Client: An arginine stands beside a patch of helical alanines on my target, a RidA family protein from Nocardioides. What suits such a surface?

The target is: MEKKAFGPASPAPYSGGVISGDLVFVSGQVGKDPESGETAESVADQTAAALENLKAVLADAGLDLGDVVKTTVFLTDVTTIDEMNAVYRAAFPEPLPCRSTIGVAGLPAPEFKVEIEAVARARS

My starting minibinder, 67 residues long, is: DEIRERLEREAERIAREYGFVIVEARHENEGGVQALLVFAVDPDGNRYQVAVIYKDGKIRYYRFRLN

Consultant: Every structure and outcome here is computed, and none has been confirmed by experiment. The binder lays four strands across the target's helices, with its Leu37 against the target's Arg89 and Ala90, and its Tyr62 and Phe64 around the target's Ala48 and Val87. Each candidate is compared with the parent sequence, meaning the best design so far, and its swaps are kept only if it comes out ahead.

Client: What does Ala51→Ile do in the binder's third strand?

Consultant: It comes out behind in the prediction. Alanine only grazes the target's Ala86, Val87 and Ala90. Isoleucine presses on Ala90, but other binder residues lose contact with the target's Val87, Arg89 and Pro93. The extra bulk probably props the surfaces apart.

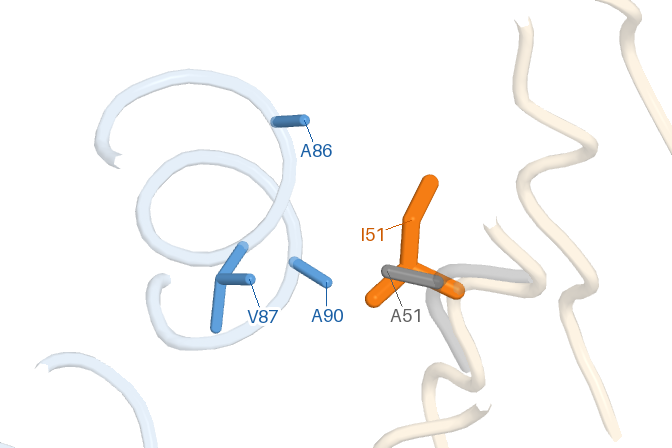
Ala51→Ile is shown with the old side chain gray, the new one orange, and target Ala86, Val87 and Ala90 blue. Only one of the repeated predictions is pictured each time, with dashes for its possible hydrogen bonds; the text goes by what most predictions agree on, which may be fewer bonds.

Client: And Ala51→Gln?

Consultant: That falls far behind. The candidate has no reliable placement on the target, so its contacts cannot be read. A long polar side chain plausibly fits badly in the tight, nonpolar space that alanine occupies.

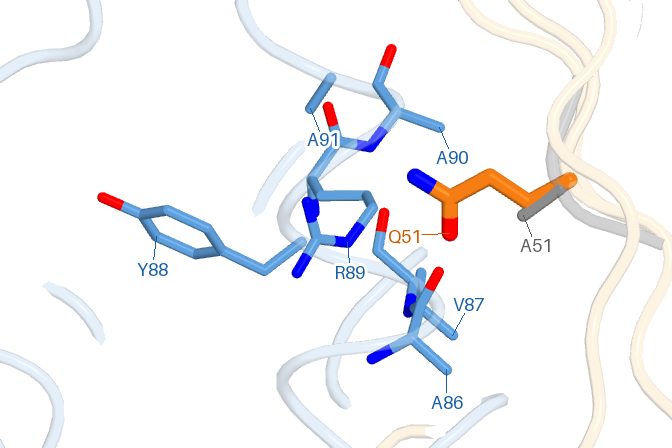
Ala51→Gln is overlaid on the parent's pose, beside target residues Ala86 through Ala91.

Client: What about Glu28→Phe in the first strand?

Consultant: This candidate comes out ahead and becomes the parent sequence. Both side chains lie against the target's Arg89, but an aromatic ring may give arginine a broader face to rest on. Elsewhere, binder Val33 gains contact with target Glu83, while binder Glu30 leaves target Asn85 and Ala86.

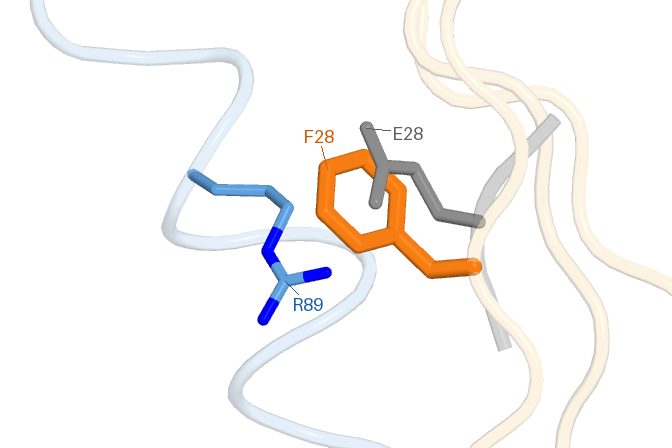
Glu28→Phe appears beside target Arg89.

Client: Suppose Phe28→Thr, Gly31→Ser, Gln49→Lys and Ala51→Thr come together.

Consultant: The prediction puts them far behind, with no trustworthy arrangement of the complex. In the parent, Phe28 covers target Arg89, the loop residue Gly31 skims target Asp82, and Gln49 hydrogen-bonds to the target backbone at Ala90 and Phe92. Losing the ring, replacing the amide or crowding position 51 could each hurt, but their effects cannot be separated.

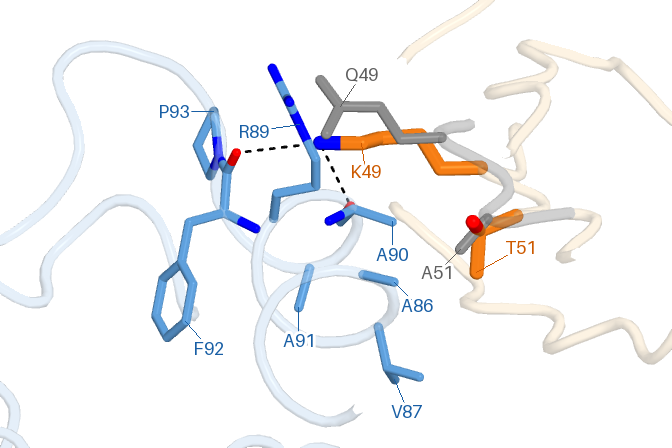
Gln49→Lys and Ala51→Thr are drawn with target residues including Ala86, Ala90 and Phe92.

Client: How do Ala35→Ser and Ile53→Val fare, in the second and third strands?

Consultant: They come out ahead, and both enter the parent sequence. Serine keeps a faint contact with target Ala86 and adds one with Arg89. Valine still rests on target Ala86 but gives up Val87. A smaller side chain might let the sheet settle better, though neither swap can claim the gain alone.

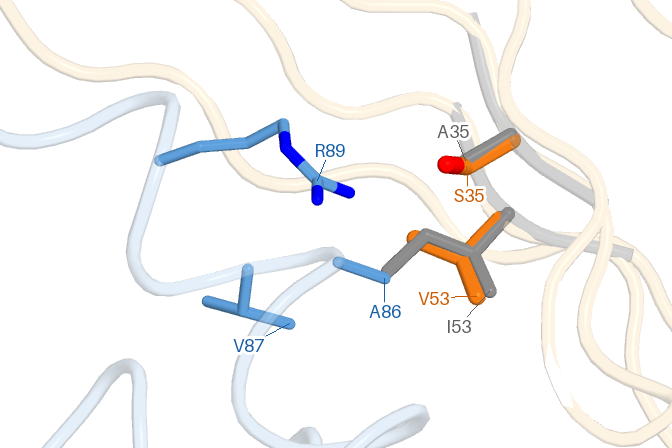
Ile53→Val and Ala35→Ser are shown with target Ala86, Val87 and Arg89.

Client: What happens with Arg4→Glu, Arg6→Glu, Phe28→Tyr and Val53→Ile?

Consultant: They finish about level, so the parent stays. The binder's helix positions 4 and 6 make no lasting target contact, tyrosine meets target Arg89 as phenylalanine does, and isoleucine regains target Val87. Restoring that contact brings no evident benefit in this combination.

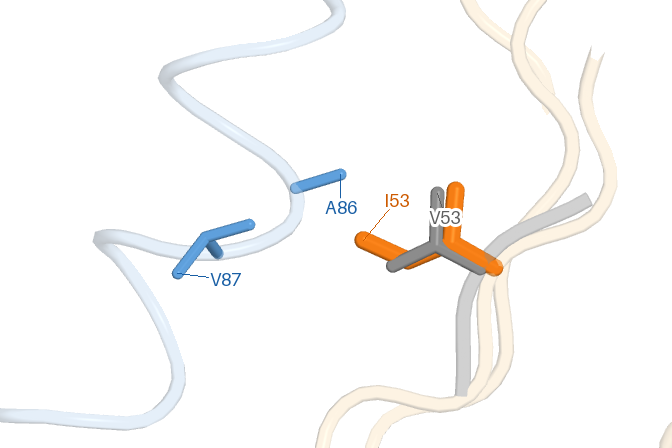
Val53→Ile appears with target Ala86 and Val87.

Client: And Arg6→Ala alone?

Consultant: The prediction is essentially unchanged. Neither side chain engages the target steadily from this helix, which probably explains why the charge is dispensable.

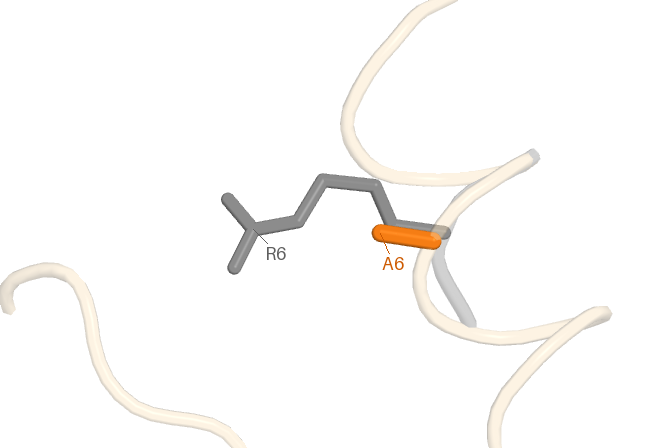
Arg6→Ala is shown with no target residue near enough to draw.

Client: What of Phe64→Ala with Arg65→His, in the fourth strand?

Consultant: That pair lands far behind. Phe64 spans the target's Ala48, Leu51, Glu52, Val87, Ala90 and Ala91, whereas alanine scarcely reaches Ala90 and Ala91. The backbone hydrogen bond from binder position 65 to target Lys55 also goes, as does Tyr62's packing against target Asp45. Emptying the hydrophobic patch between the helices is a likely cause, although the histidine may contribute.

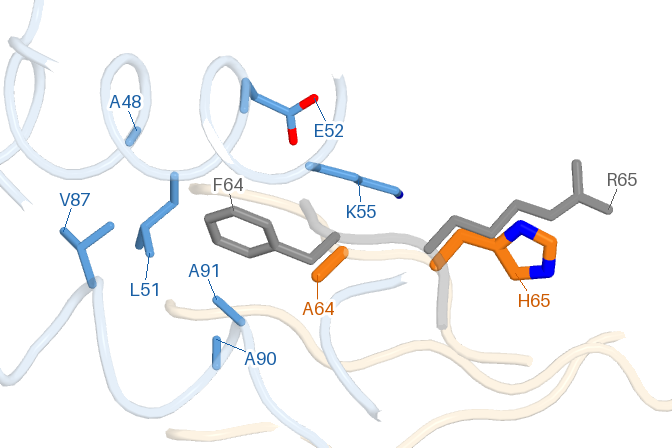
Phe64→Ala and Arg65→His are drawn with target residues including Leu51, Lys55, Val87 and Ala91.

Client: Does Tyr61→Pro change anything in that same strand?

Consultant: It comes out roughly even. Neither residue holds a contact with the target. Proline often disrupts strands because it lacks a backbone amide hydrogen, and the contacts do not explain why it is tolerated here.

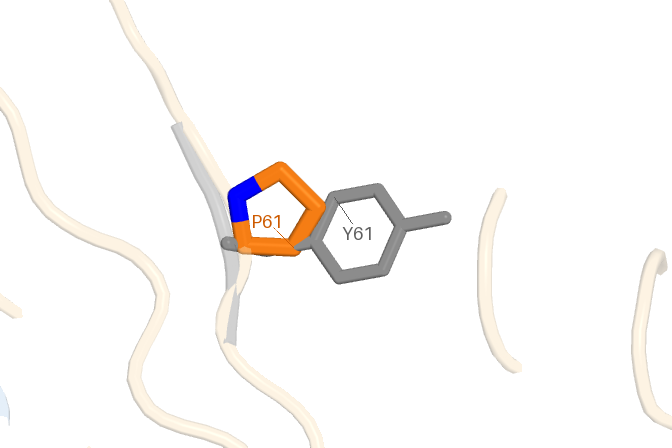
Tyr61→Pro appears without any target residue in drawing range.

Client: How about Gln49→Asn in the third strand?

Consultant: This one ties with the parent, more or less, and is not kept. The shorter amide still sits against target Ala90 and hydrogen-bonds to its backbone, but loses the bond to Phe92. That suggests the bond to Phe92 is optional.

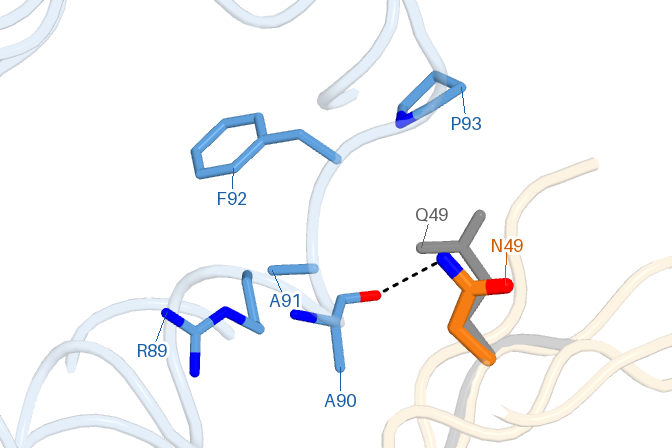
Gln49→Asn is shown beside target residues Arg89 through Pro93.

Client: And Gln49→Asn together with Asp1→Ser, Gly32→Asp and Arg60→Lys?

Consultant: Together they come out ahead in the prediction, and all four pass into the parent sequence. Asn49 again bonds to the backbone of target Ala90, and Lys60 in the fourth strand preserves arginine's salt bridge to target Asp45. The binder's loop positions 1 and 32 have no stable target contact, and its Lys55 loses a salt bridge to target Glu83. These contacts leave the gain unexplained, especially as Asn49 alone is neutral.

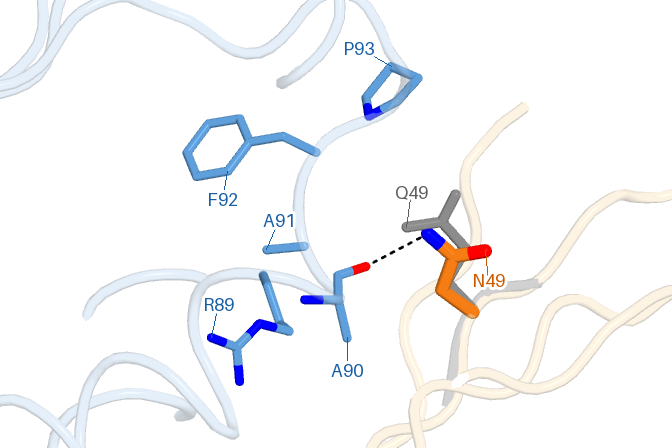
Gln49→Asn is drawn with target residues including Ala90 and Phe92.

Client: What does Glu30→Asp do in the first strand?

Consultant: It makes little difference. Both acids touch the target's Asp82, putting like charges close together, but the shorter aspartate loses the salt bridge to target Arg89. That bridge seems to add little, as is common for charge pairs exposed to water.

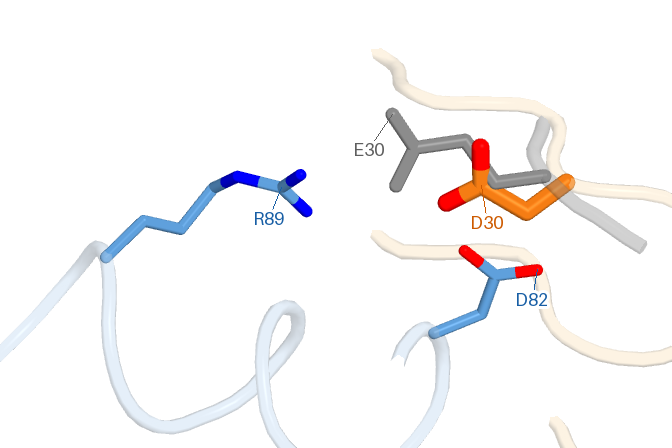
Glu30→Asp appears with target Asp82 and Arg89.

Client: How does Leu37→Val with Asn49→Phe compare?

Consultant: It trails by a wide margin. Valine, in the second strand, still contacts target Arg89 and Ala90. Phenylalanine lies against Ala90 too, but its ring cannot replace the amide's hydrogen bond to the backbone. That loss may be responsible, though valine's shorter reach could also matter.

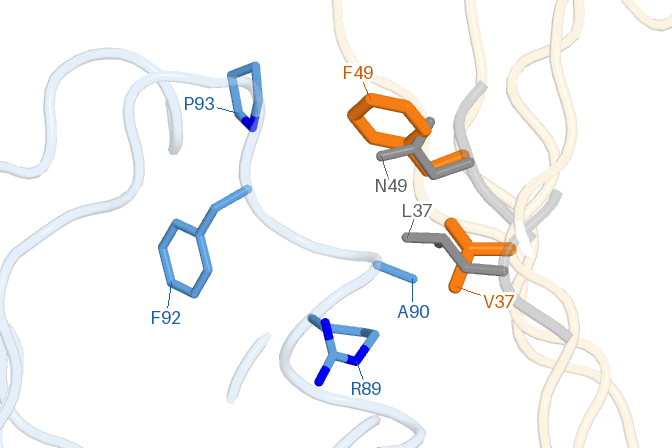
Asn49→Phe and Leu37→Val are shown with target Arg89, Ala90, Phe92 and Pro93.

Client: What about Phe28→Met and Phe64→Leu?

Consultant: The candidate comes out far behind. Methionine maintains contact with target Arg89, while leucine holds target Ala90 and Ala91 but loses Ala48, Leu51 and Val87. Being hydrophobic is apparently not enough at position 64, which may need the ring's reach to bridge the helices. Removing the ring at 28 could share the blame.

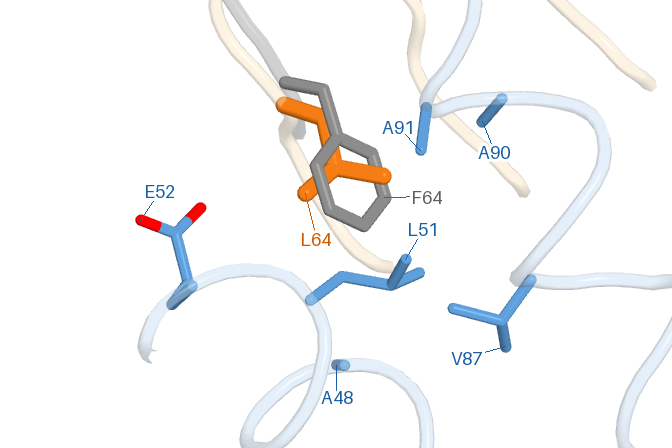
Phe64→Leu is drawn with target Ala48, Leu51, Glu52, Val87, Ala90 and Ala91.

Client: And Leu37→Asn by itself?

Consultant: The prediction places it behind. Leucine covers both Arg89 and Ala90 of the target, while asparagine retains only Ala90. A polar amide is probably a poor partner for alanine's methyl group and the hydrocarbon stem of arginine.

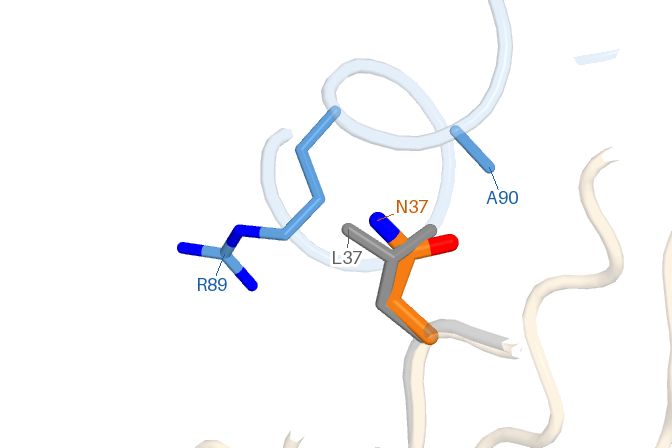
Leu37→Asn appears beside target Arg89 and Ala90.

Client: Where do Glu2→Met and Phe28→Tyr leave things?

Consultant: About where they are. Position 2, in the binder's helix, forms no persistent target contact either way, and tyrosine takes over the packing against target Arg89. Either ring seems to serve, with no apparent reward for the hydroxyl.

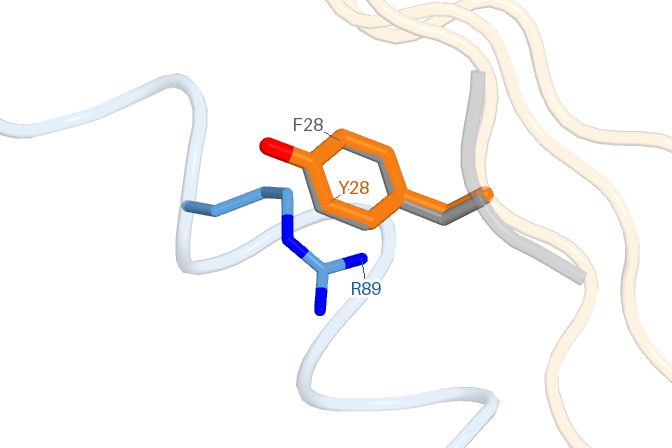
Phe28→Tyr is shown next to target Arg89.

Client: What does Gly31→His do in the loop after the first strand?

Consultant: It runs about even, so glycine stays. Histidine turns a glancing contact with target Asp82 into a hydrogen bond. The cost of shedding water or restraining the loop may cancel what the bond offers.

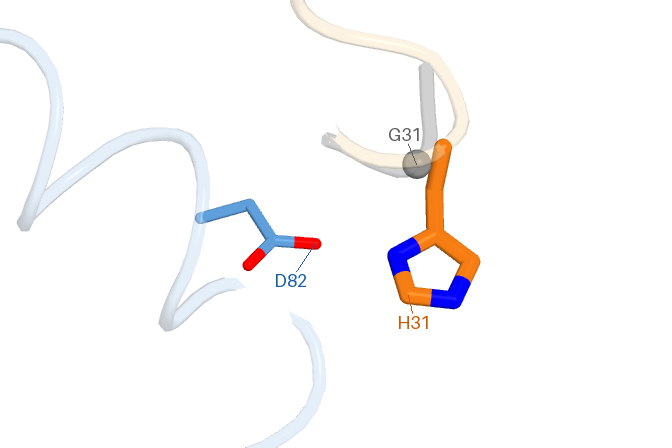
Gly31→His is drawn with target Asp82.

Client: How do Ala51→Gly, Lys60→Met, Phe64→Tyr and Leu66→Phe fare?

Consultant: They come out far behind in the prediction. Glycine only brushes target Ala90, and uncharged methionine forfeits the salt bridge to target Asp45. Tyrosine keeps target Ala90 and Ala91 but loses Ala48, Leu51 and Val87, perhaps because its hydroxyl suits that nonpolar patch poorly. In the binder's terminal loop, Phe66 adds target Ala91 and Phe92 to the existing Pro93 contact, yet Tyr62 stops packing against target Asp45 and Arg65 loses its backbone bond to target Lys55. No single swap can be blamed.

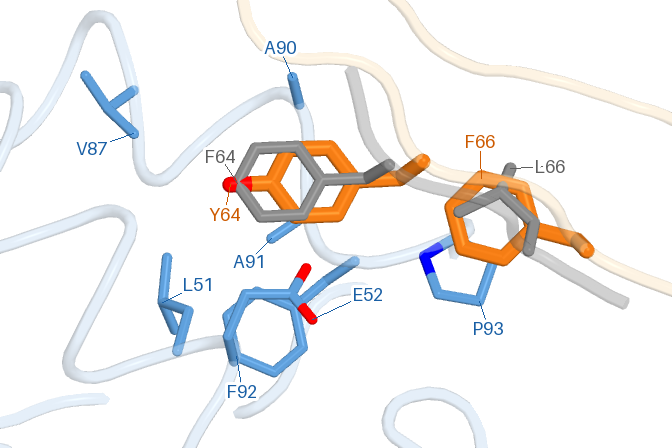
Phe64→Tyr and Leu66→Phe appear with target residues including Leu51, Val87, Ala91 and Pro93.

Client: Which design is best overall?

Consultant: The one carrying Asp1→Ser, Glu28→Phe, Gly32→Asp, Ala35→Ser, Gln49→Asn, Ile53→Val and Arg60→Lys. It comes out far ahead of the start, with a confidently predicted interface.

Its sequence is: SEIRERLEREAERIAREYGFVIVEARHFNEGDVQSLLVFAVDPDGNRYNVAVVYKDGKIKYYRFRLN

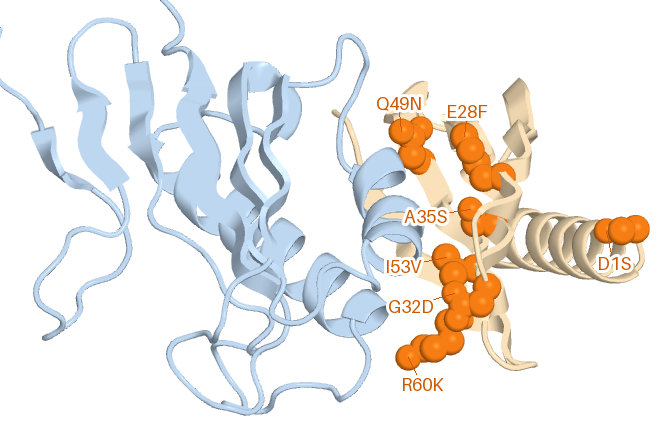
The whole final complex shows the target in pale blue and the binder in pale orange, with side chains that differ from the start as orange spheres.

Client: So what does this target want from a binder?

Consultant: The predictions favor a close-fitting sheet with a nonpolar center. On the binder, that means Phe64 reaching from the target's Ala48 and Leu51 across to Val87, Ala90 and Ala91, with Tyr62 alongside, hydrogen-bonded to target Asp45. They favor an aromatic ring at 28 and leucine at 37 against target Arg89, a small alanine at 51, and valine or isoleucine at 53.

Around that center, the favored design has an amide at 49 bonding to the backbone of target Ala90. Binder Lys60 and Arg26 pair with target Asp45 and Glu94 respectively, though no candidate isolates the worth of those charges.

The predictions argue against bulk at 51 and a polar residue at 37 and, less directly, from combined swaps, against replacing Phe64 or giving up the amide at 49. An extra hydrogen bond at the rim earns little by itself, so the fit against the alanine-rich helices comes first.